# Exploring a minibinder against a DUF2218 domain-containing protein

The target is a DUF2218 domain-containing protein from *Sedimenticola thiotaurini*, or possibly one domain of it: MMTVTHIATGTGDIYLKKLCHYFARQVPATYSGTKARIEFPFAPCYIDIDQRQMKISIETDNQDALTEAENRLTEQLARLTQQDASTIRWVRSEPL

The starting design is a 90-residue minibinder: SFRELLRRIERLGDNPEARRAYVEEADDQYDLLGDELRELRRSGRGRSRSGMTRREIDHMLDMLIEDFEEIADDPELRASFKDEVEELRQ

Here is the predicted structure of the unmutated complex.
Amino acid sequence: MMTVTHIATGTGDIYLKKLCHYFARQVPATYSGTKARIEFPFAPCYIDIDQRQMKISIETDNQDALTEAENRLTEQLARLTQQDASTIRWVRSEPL
Amino acid sequence: SFRELLRRIERLGDNPEARRAYVEEADDQYDLLGDELRELRRSGRGRSRSGMTRREIDHMLDMLIEDFEEIADDPELRASFKDEVEELRQ
């Protein structure tokens, strides 16, 4: 199962660093340029940014862990963007 | 100074990995957001080169203060940390 969210922002470089630093308290997290990787125990989380948006993706067969990761990321994204958590939408799909 | 304050935080006992990670974040964010504030003031354009408004920078600094409260219970240390961040905004 794969999940993806896209956050419309022109400040994705700042958000990417903050997310990485926040999760680095508990798990390894690294970033370089426009990309980041947060190493959750069940699966890596990838962040990719450009000038218009930030994309966050996770792929795992552990659906309970996927739901927990979506919830934790949503909480921090709502803090960063000052938006309601309900405005952050994850789209789940089966990888081909 | 801010760096001296971060050294004191790092020496606090419980959960040293989380404290070190926070100290690294705080050091990076203090410098980054300080540079953004200086650019914003110099340019007069309402946005920094990274595209941040003053409101967005203040929010990121507020988040840094809030996150510090998860790391330390000491009221004097909390007040000192907040004062350093507020000095940056002056």

The site on the target is mostly helical. It combines basic residues (Lys18, Arg25, Arg79), nonpolar ones (Ile14, Leu80) and polar ones such as His21 and Gln82. The binder faces it with helices 2 and 3 and the loop between them.

All structures and binding outcomes here are computed, not measured. Each step compares one binder substitution with the baseline, the best design so far.

## 1. Glu17 to Arg

Glu17, on binder helix 2, has no steady contact with the target. Modeling suggests that with arginine here the binder gains affinity. Arg17 lies against target Arg25 and Gln26, and binder Ala21 now meets target Ala24. The longer side chain probably helps through packing, despite the like charge nearby. This becomes the baseline.

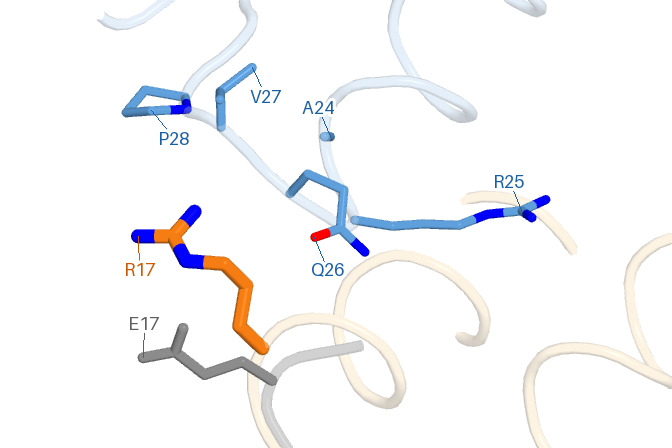
Glu17 to Arg, with the old side chain gray, the new one orange, and target residues, including Ala24, Arg25 and Gln26, blue. In every panel, a dashed line is a polar contact in that particular model; the discussion ignores those that don't recur across predictions.

## 2. Asp67 to Glu

Asp67, on binder helix 3, forms salt bridges with target Lys18, Arg25 and Arg79. The glutamate variant's predicted interaction loses much of the baseline's strength, and no reliable bound arrangement emerges. Since the charge is unchanged, the extra methylene may push the carboxylate out of register with its partners.

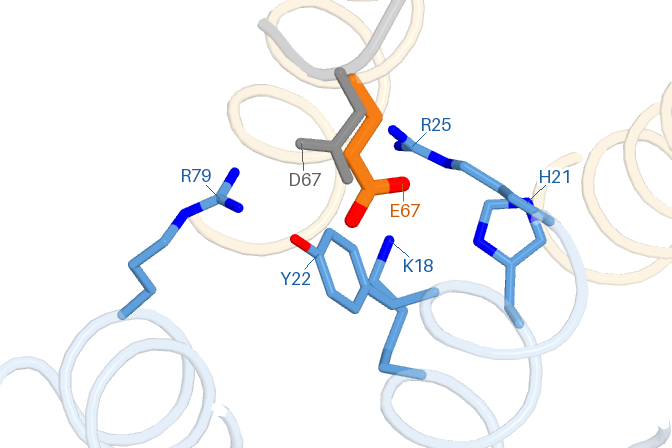
Asp67 to Glu, with target Lys18, Arg25 and Arg79.

## 3. Glu25 to Trp

On helix 2, binder Glu25 pairs with target Lys18 and Arg25 and rests against His21. With tryptophan, computed binding is far weaker, and the binder cannot be placed with confidence. Lost charge pairing is a likely cause, perhaps compounded by the ring's bulk.

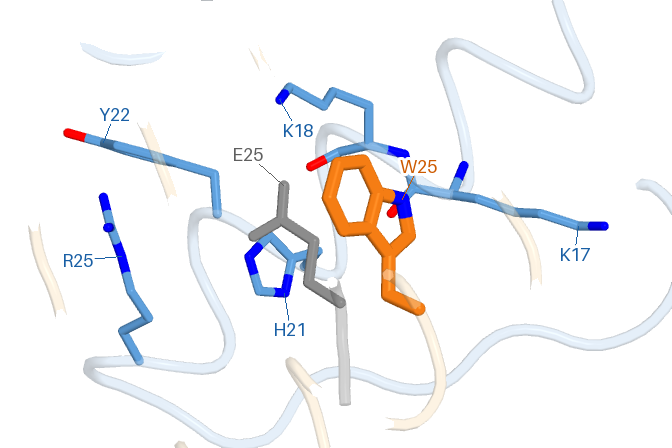
Glu25 to Trp, with target Lys18, His21 and Arg25.

## 4. His59 to Asn

His59, on binder helix 3, hydrogen-bonds to the backbone of target Arg79 and touches Gln82. Modeling suggests that asparagine raises affinity. Asn59 keeps those contacts and adds a hydrogen bond to the backbone of target Leu80, so the compact amide may fit this stretch of main chain better. Binder Arg55 also engages target Gln82, and binder Asp67 meets target Tyr22. The substitution is kept.

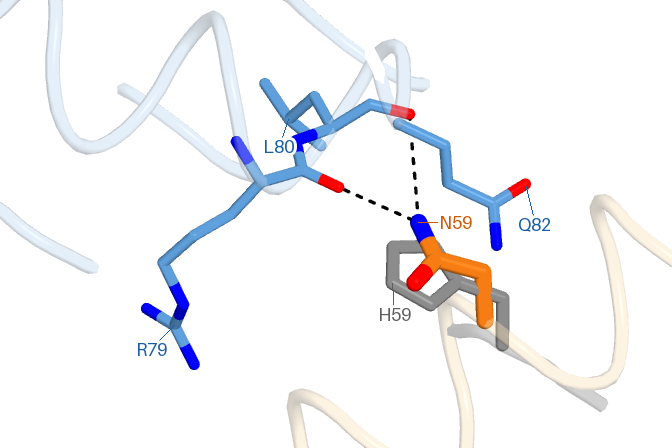
His59 to Asn, with target Arg79, Leu80 and Gln82.

## 5. Leu33 to Phe

Leu33, on binder helix 2, makes no consistent target contact. The phenylalanine variant's predicted interaction gains greatly in strength and sets a new baseline.

Phe33 only grazes target Ile14. Binder Asp28 recovers a hydrogen bond to target His21 seen in the starting design, and binder Met52 reaches target Thr11, while the contacts just gained by Arg55 and Asp67 disappear. These shifts hardly explain so large a gain; the ring may improve the binder's own packing.

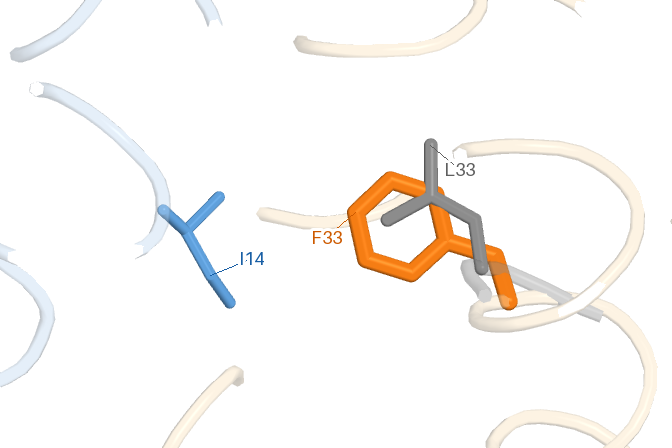
Leu33 to Phe, with target Ile14.

## 6. Asp28 to Lys

Binder Asp28, on helix 2, hydrogen-bonds to target His21. Computed binding with lysine is far weaker, and the complex becomes uncertain. A long, positive side chain probably forfeits that bond while bringing unfavorable charge toward a basic site.

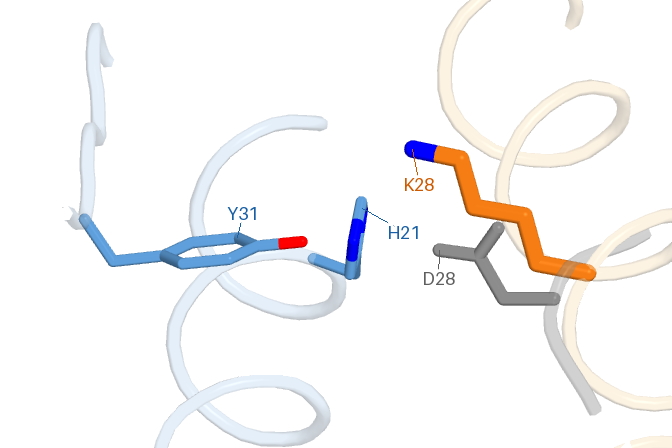
Asp28 to Lys, with target His21 and Tyr31.

## 7. Met52 to Ile

Met52, in the binder's loop, sits against target Thr11 and Ile14. Modeling suggests that with isoleucine the binder loses affinity. Ile52 retains only Ile14. Binder Met60 trades target Lys18 for Ile14 and Tyr15, and binder Glu56 hydrogen-bonds to that tyrosine. The shorter, branched side chain may follow the surface less well than flexible methionine.

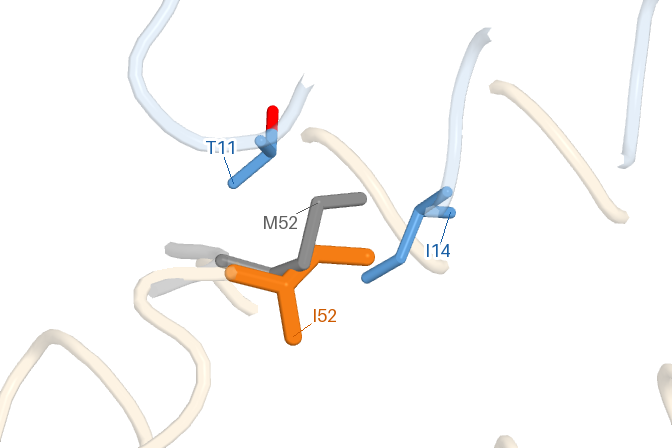
Met52 to Ile, with target Thr11 and Ile14.

## 8. Glu66 to Trp

Binder Glu66, on helix 3, forms a salt bridge with target Arg79. The tryptophan variant's predicted interaction falls far below the baseline in strength, without a dependable docking geometry. Aromatic rings can stack on arginine, but here that apparently cannot replace the charge pair.

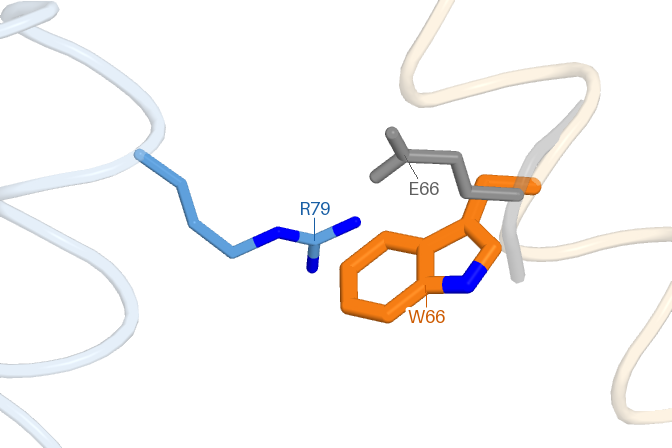
Glu66 to Trp, overlaid on the earlier design's pose, with target Arg79.

## 9. Arg17 to Gln

Binder Arg17 contacts target Arg25 and Gln26. Computed binding with glutamine is essentially unaltered, so arginine stays. Gln17 still touches Arg25 and hydrogen-bonds to the backbone of target Ala24. A positive charge therefore seems unnecessary here, since a neutral side chain that reaches the target does about as well.

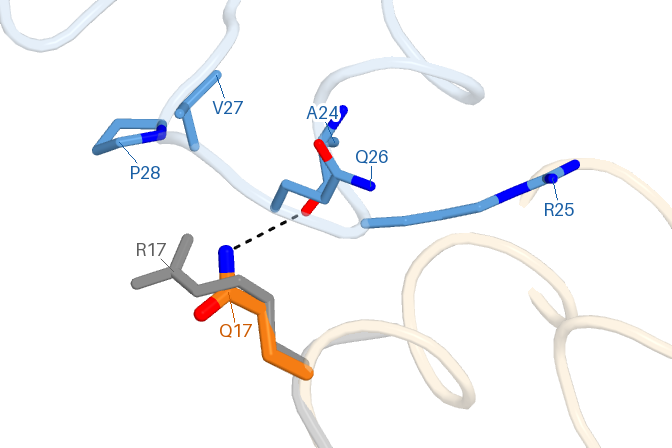
Arg17 to Gln, with target Ala24, Arg25 and Gln26.

## 10. Met52 to Gln

In the baseline, binder Met52 covers target Thr11 and Ile14. Modeling suggests a large loss of affinity with glutamine. Yet Gln52 touches both residues, binder Gln29 gains a hydrogen bond to target Lys18, and binder Met60 reaches Ile14. The contacts alone do not explain the loss. Together with step 7, it suggests that both nonpolar character and shape matter here.

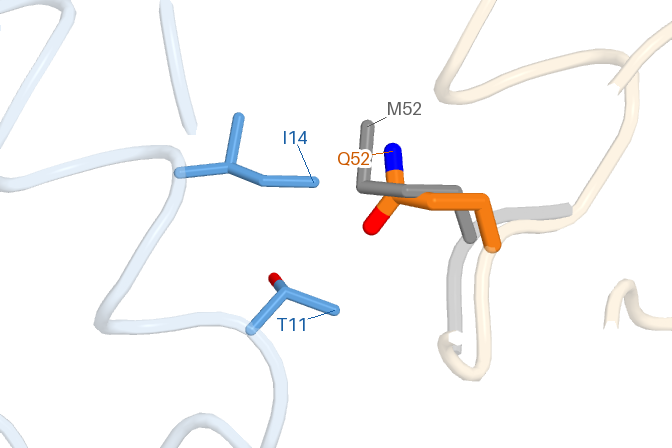
Met52 to Gln, with target Thr11 and Ile14.

## 11. Met60 to Glu

Binder Met60, on helix 3, nestles against target Lys18 and Leu80. The glutamate variant's predicted interaction is much weaker than the baseline's, and its placement is unresolved. Although an acid could pair with lysine, burying a charge beside leucine probably costs more than it returns.

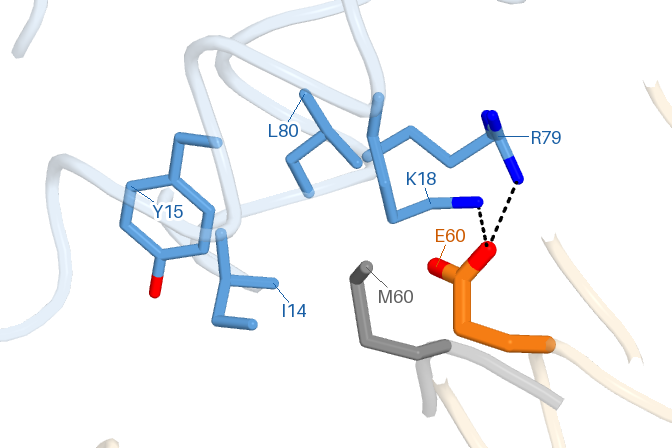
Met60 to Glu, with target Ile14, Lys18 and Leu80.

## 12. Ala18 to Val

Binder Ala18, on helix 2, touches target Arg25. With valine, computed binding is far weaker. Val18 still meets Arg25, and the backbone of binder Met60 gains a hydrogen bond to target Lys18, so the contacts offer no clear cause. Valine's branching may crowd its neighbors or destabilize the helix.

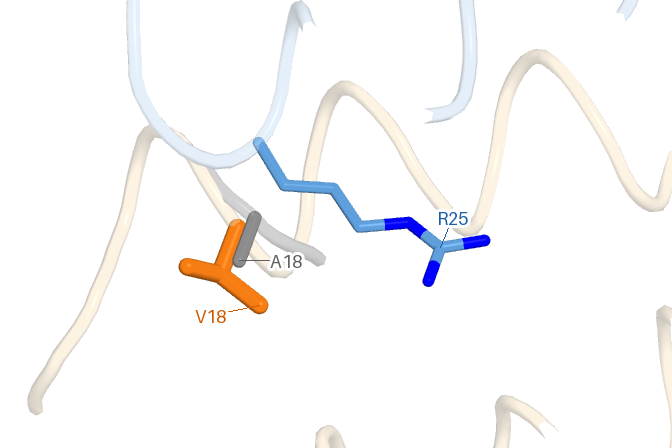
Ala18 to Val, with target Arg25.

## 13. Asp67 to Asn

Binder Asp67 bridges target Lys18, Arg25 and Arg79. Modeling suggests that with asparagine the binder loses much of its affinity, and no convincing complex results. Asparagine is nearly the same size but neutral, which points to a need for the charge itself.

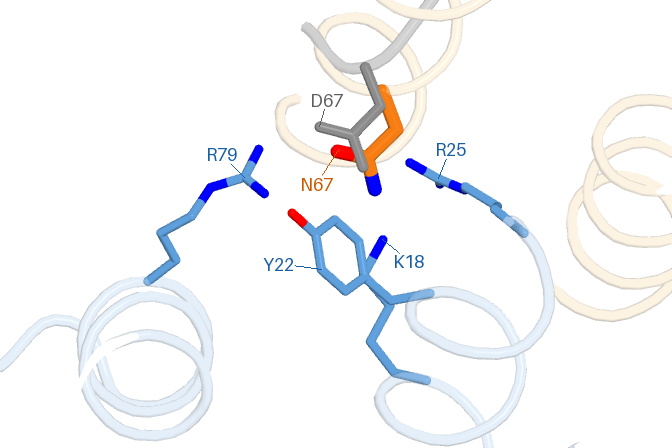
Asp67 to Asn, overlaid on the earlier design's pose, with target Lys18, Arg25 and Arg79.

## 14. Arg55 to His

Binder Arg55, on helix 3, only brushes target Gln82. The histidine variant's predicted interaction keeps roughly the strength of the baseline, which stays unchanged. His55 rests on Gln82 and hydrogen-bonds to it, and the backbone of binder Met60 bonds to target Lys18. Such bonds may add little because they replace bonds to water.

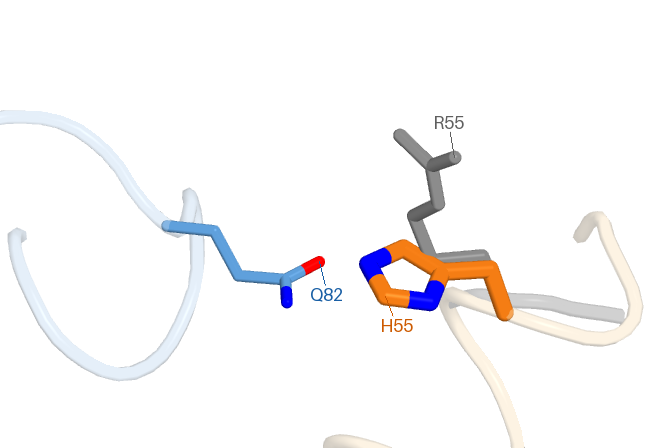
Arg55 to His, with target Gln82.

## 15. Glu25 to Leu

Binder Glu25 makes salt bridges to target Lys18 and Arg25 while touching His21. Computed binding with leucine is far weaker, with no well-defined binding mode. Leucine suits helices and is smaller than the tryptophan of step 3, so the missing carboxylate is the likeliest shared cause.

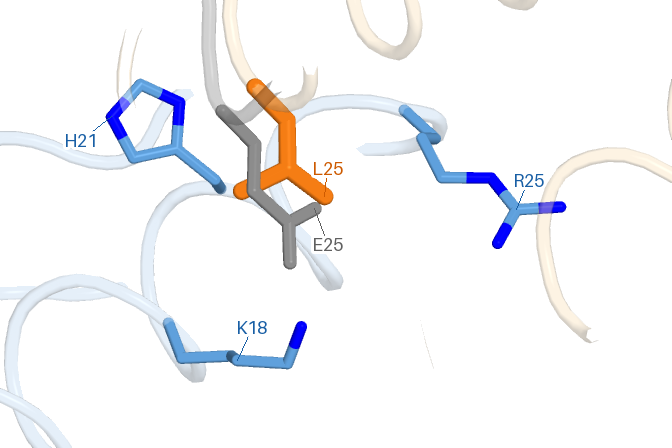
Glu25 to Leu, with target Lys18, His21 and Arg25.

## 16. Asp67 to Leu

The carboxylate of binder Asp67 sits among target Lys18, Arg25 and Arg79. Modeling suggests that leucine sharply lowers affinity, leaving the binder's position in doubt. A nonpolar group presumably leaves those clustered charges uncompensated.

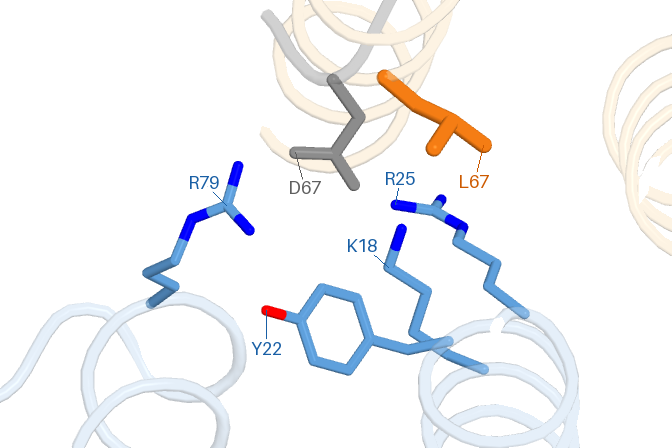
Asp67 to Leu, overlaid on the earlier design's pose, with target Lys18, Arg25 and Arg79.

## 17. Tyr22 to Lys

The binder's Tyr22, on helix 2, makes only glancing contact with target Arg25. With lysine, computed binding is far weaker, and no trustworthy arrangement is found. So slight a contact cannot readily explain this. Lysine may repel Arg25, or the tyrosine may support the binder's fold.

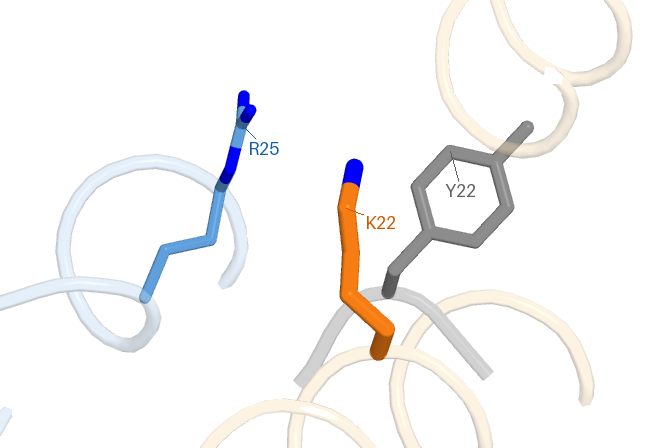
Binder Tyr22 to Lys, with target Arg25.

## What this target wants from a binder

The best design is the baseline set in step 5, which carries Glu17 to Arg, His59 to Asn and Leu33 to Phe. It is predicted to bind far better than the starting design, through a confidently modeled interface.

Its sequence is: SFRELLRRIERLGDNPRARRAYVEEADDQYDLFGDELRELRRSGRGRSRSGMTRREIDNMLDMLIEDFEEIADDPELRASFKDEVEELRQ

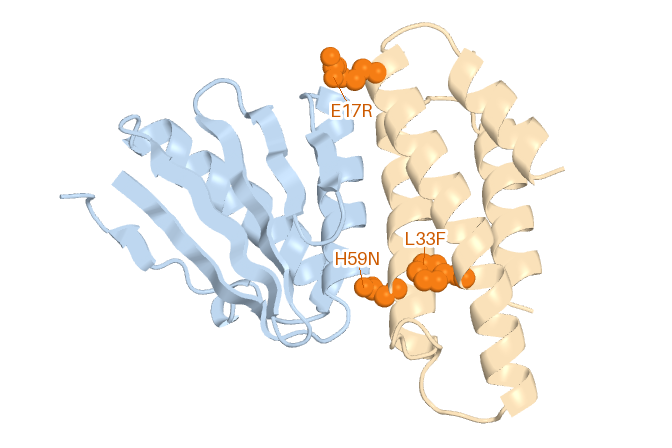
The whole final complex, with the target pale blue, the binder pale orange, and side chains that differ from the start as orange spheres.

The predictions favor acidic side chains facing target Lys18, Arg25 and Arg79. Binder Glu25, Glu66 and Asp67 supply them, and position 67 appears to need both aspartate's charge and its short reach. Binder Asp28 is favored over lysine opposite target His21.

Beside these charges, they favor flexible nonpolar packing, with binder Met52 on target Thr11 and Ile14, and binder Met60 on target Lys18 and Leu80. Binder Ala21, Met63, Glu70 and Ile71 also line the interface, but their preferences are untested.

Elsewhere on the binder, the predictions favor asparagine at 59 to meet the target's backbone, phenylalanine at 33, and arginine or glutamine at 17, while position 55 accepts arginine or histidine. They argue against removing the tested acids, making Met52 or Met60 polar, putting branched side chains at 18 or 52, and placing lysine at 22 or 28.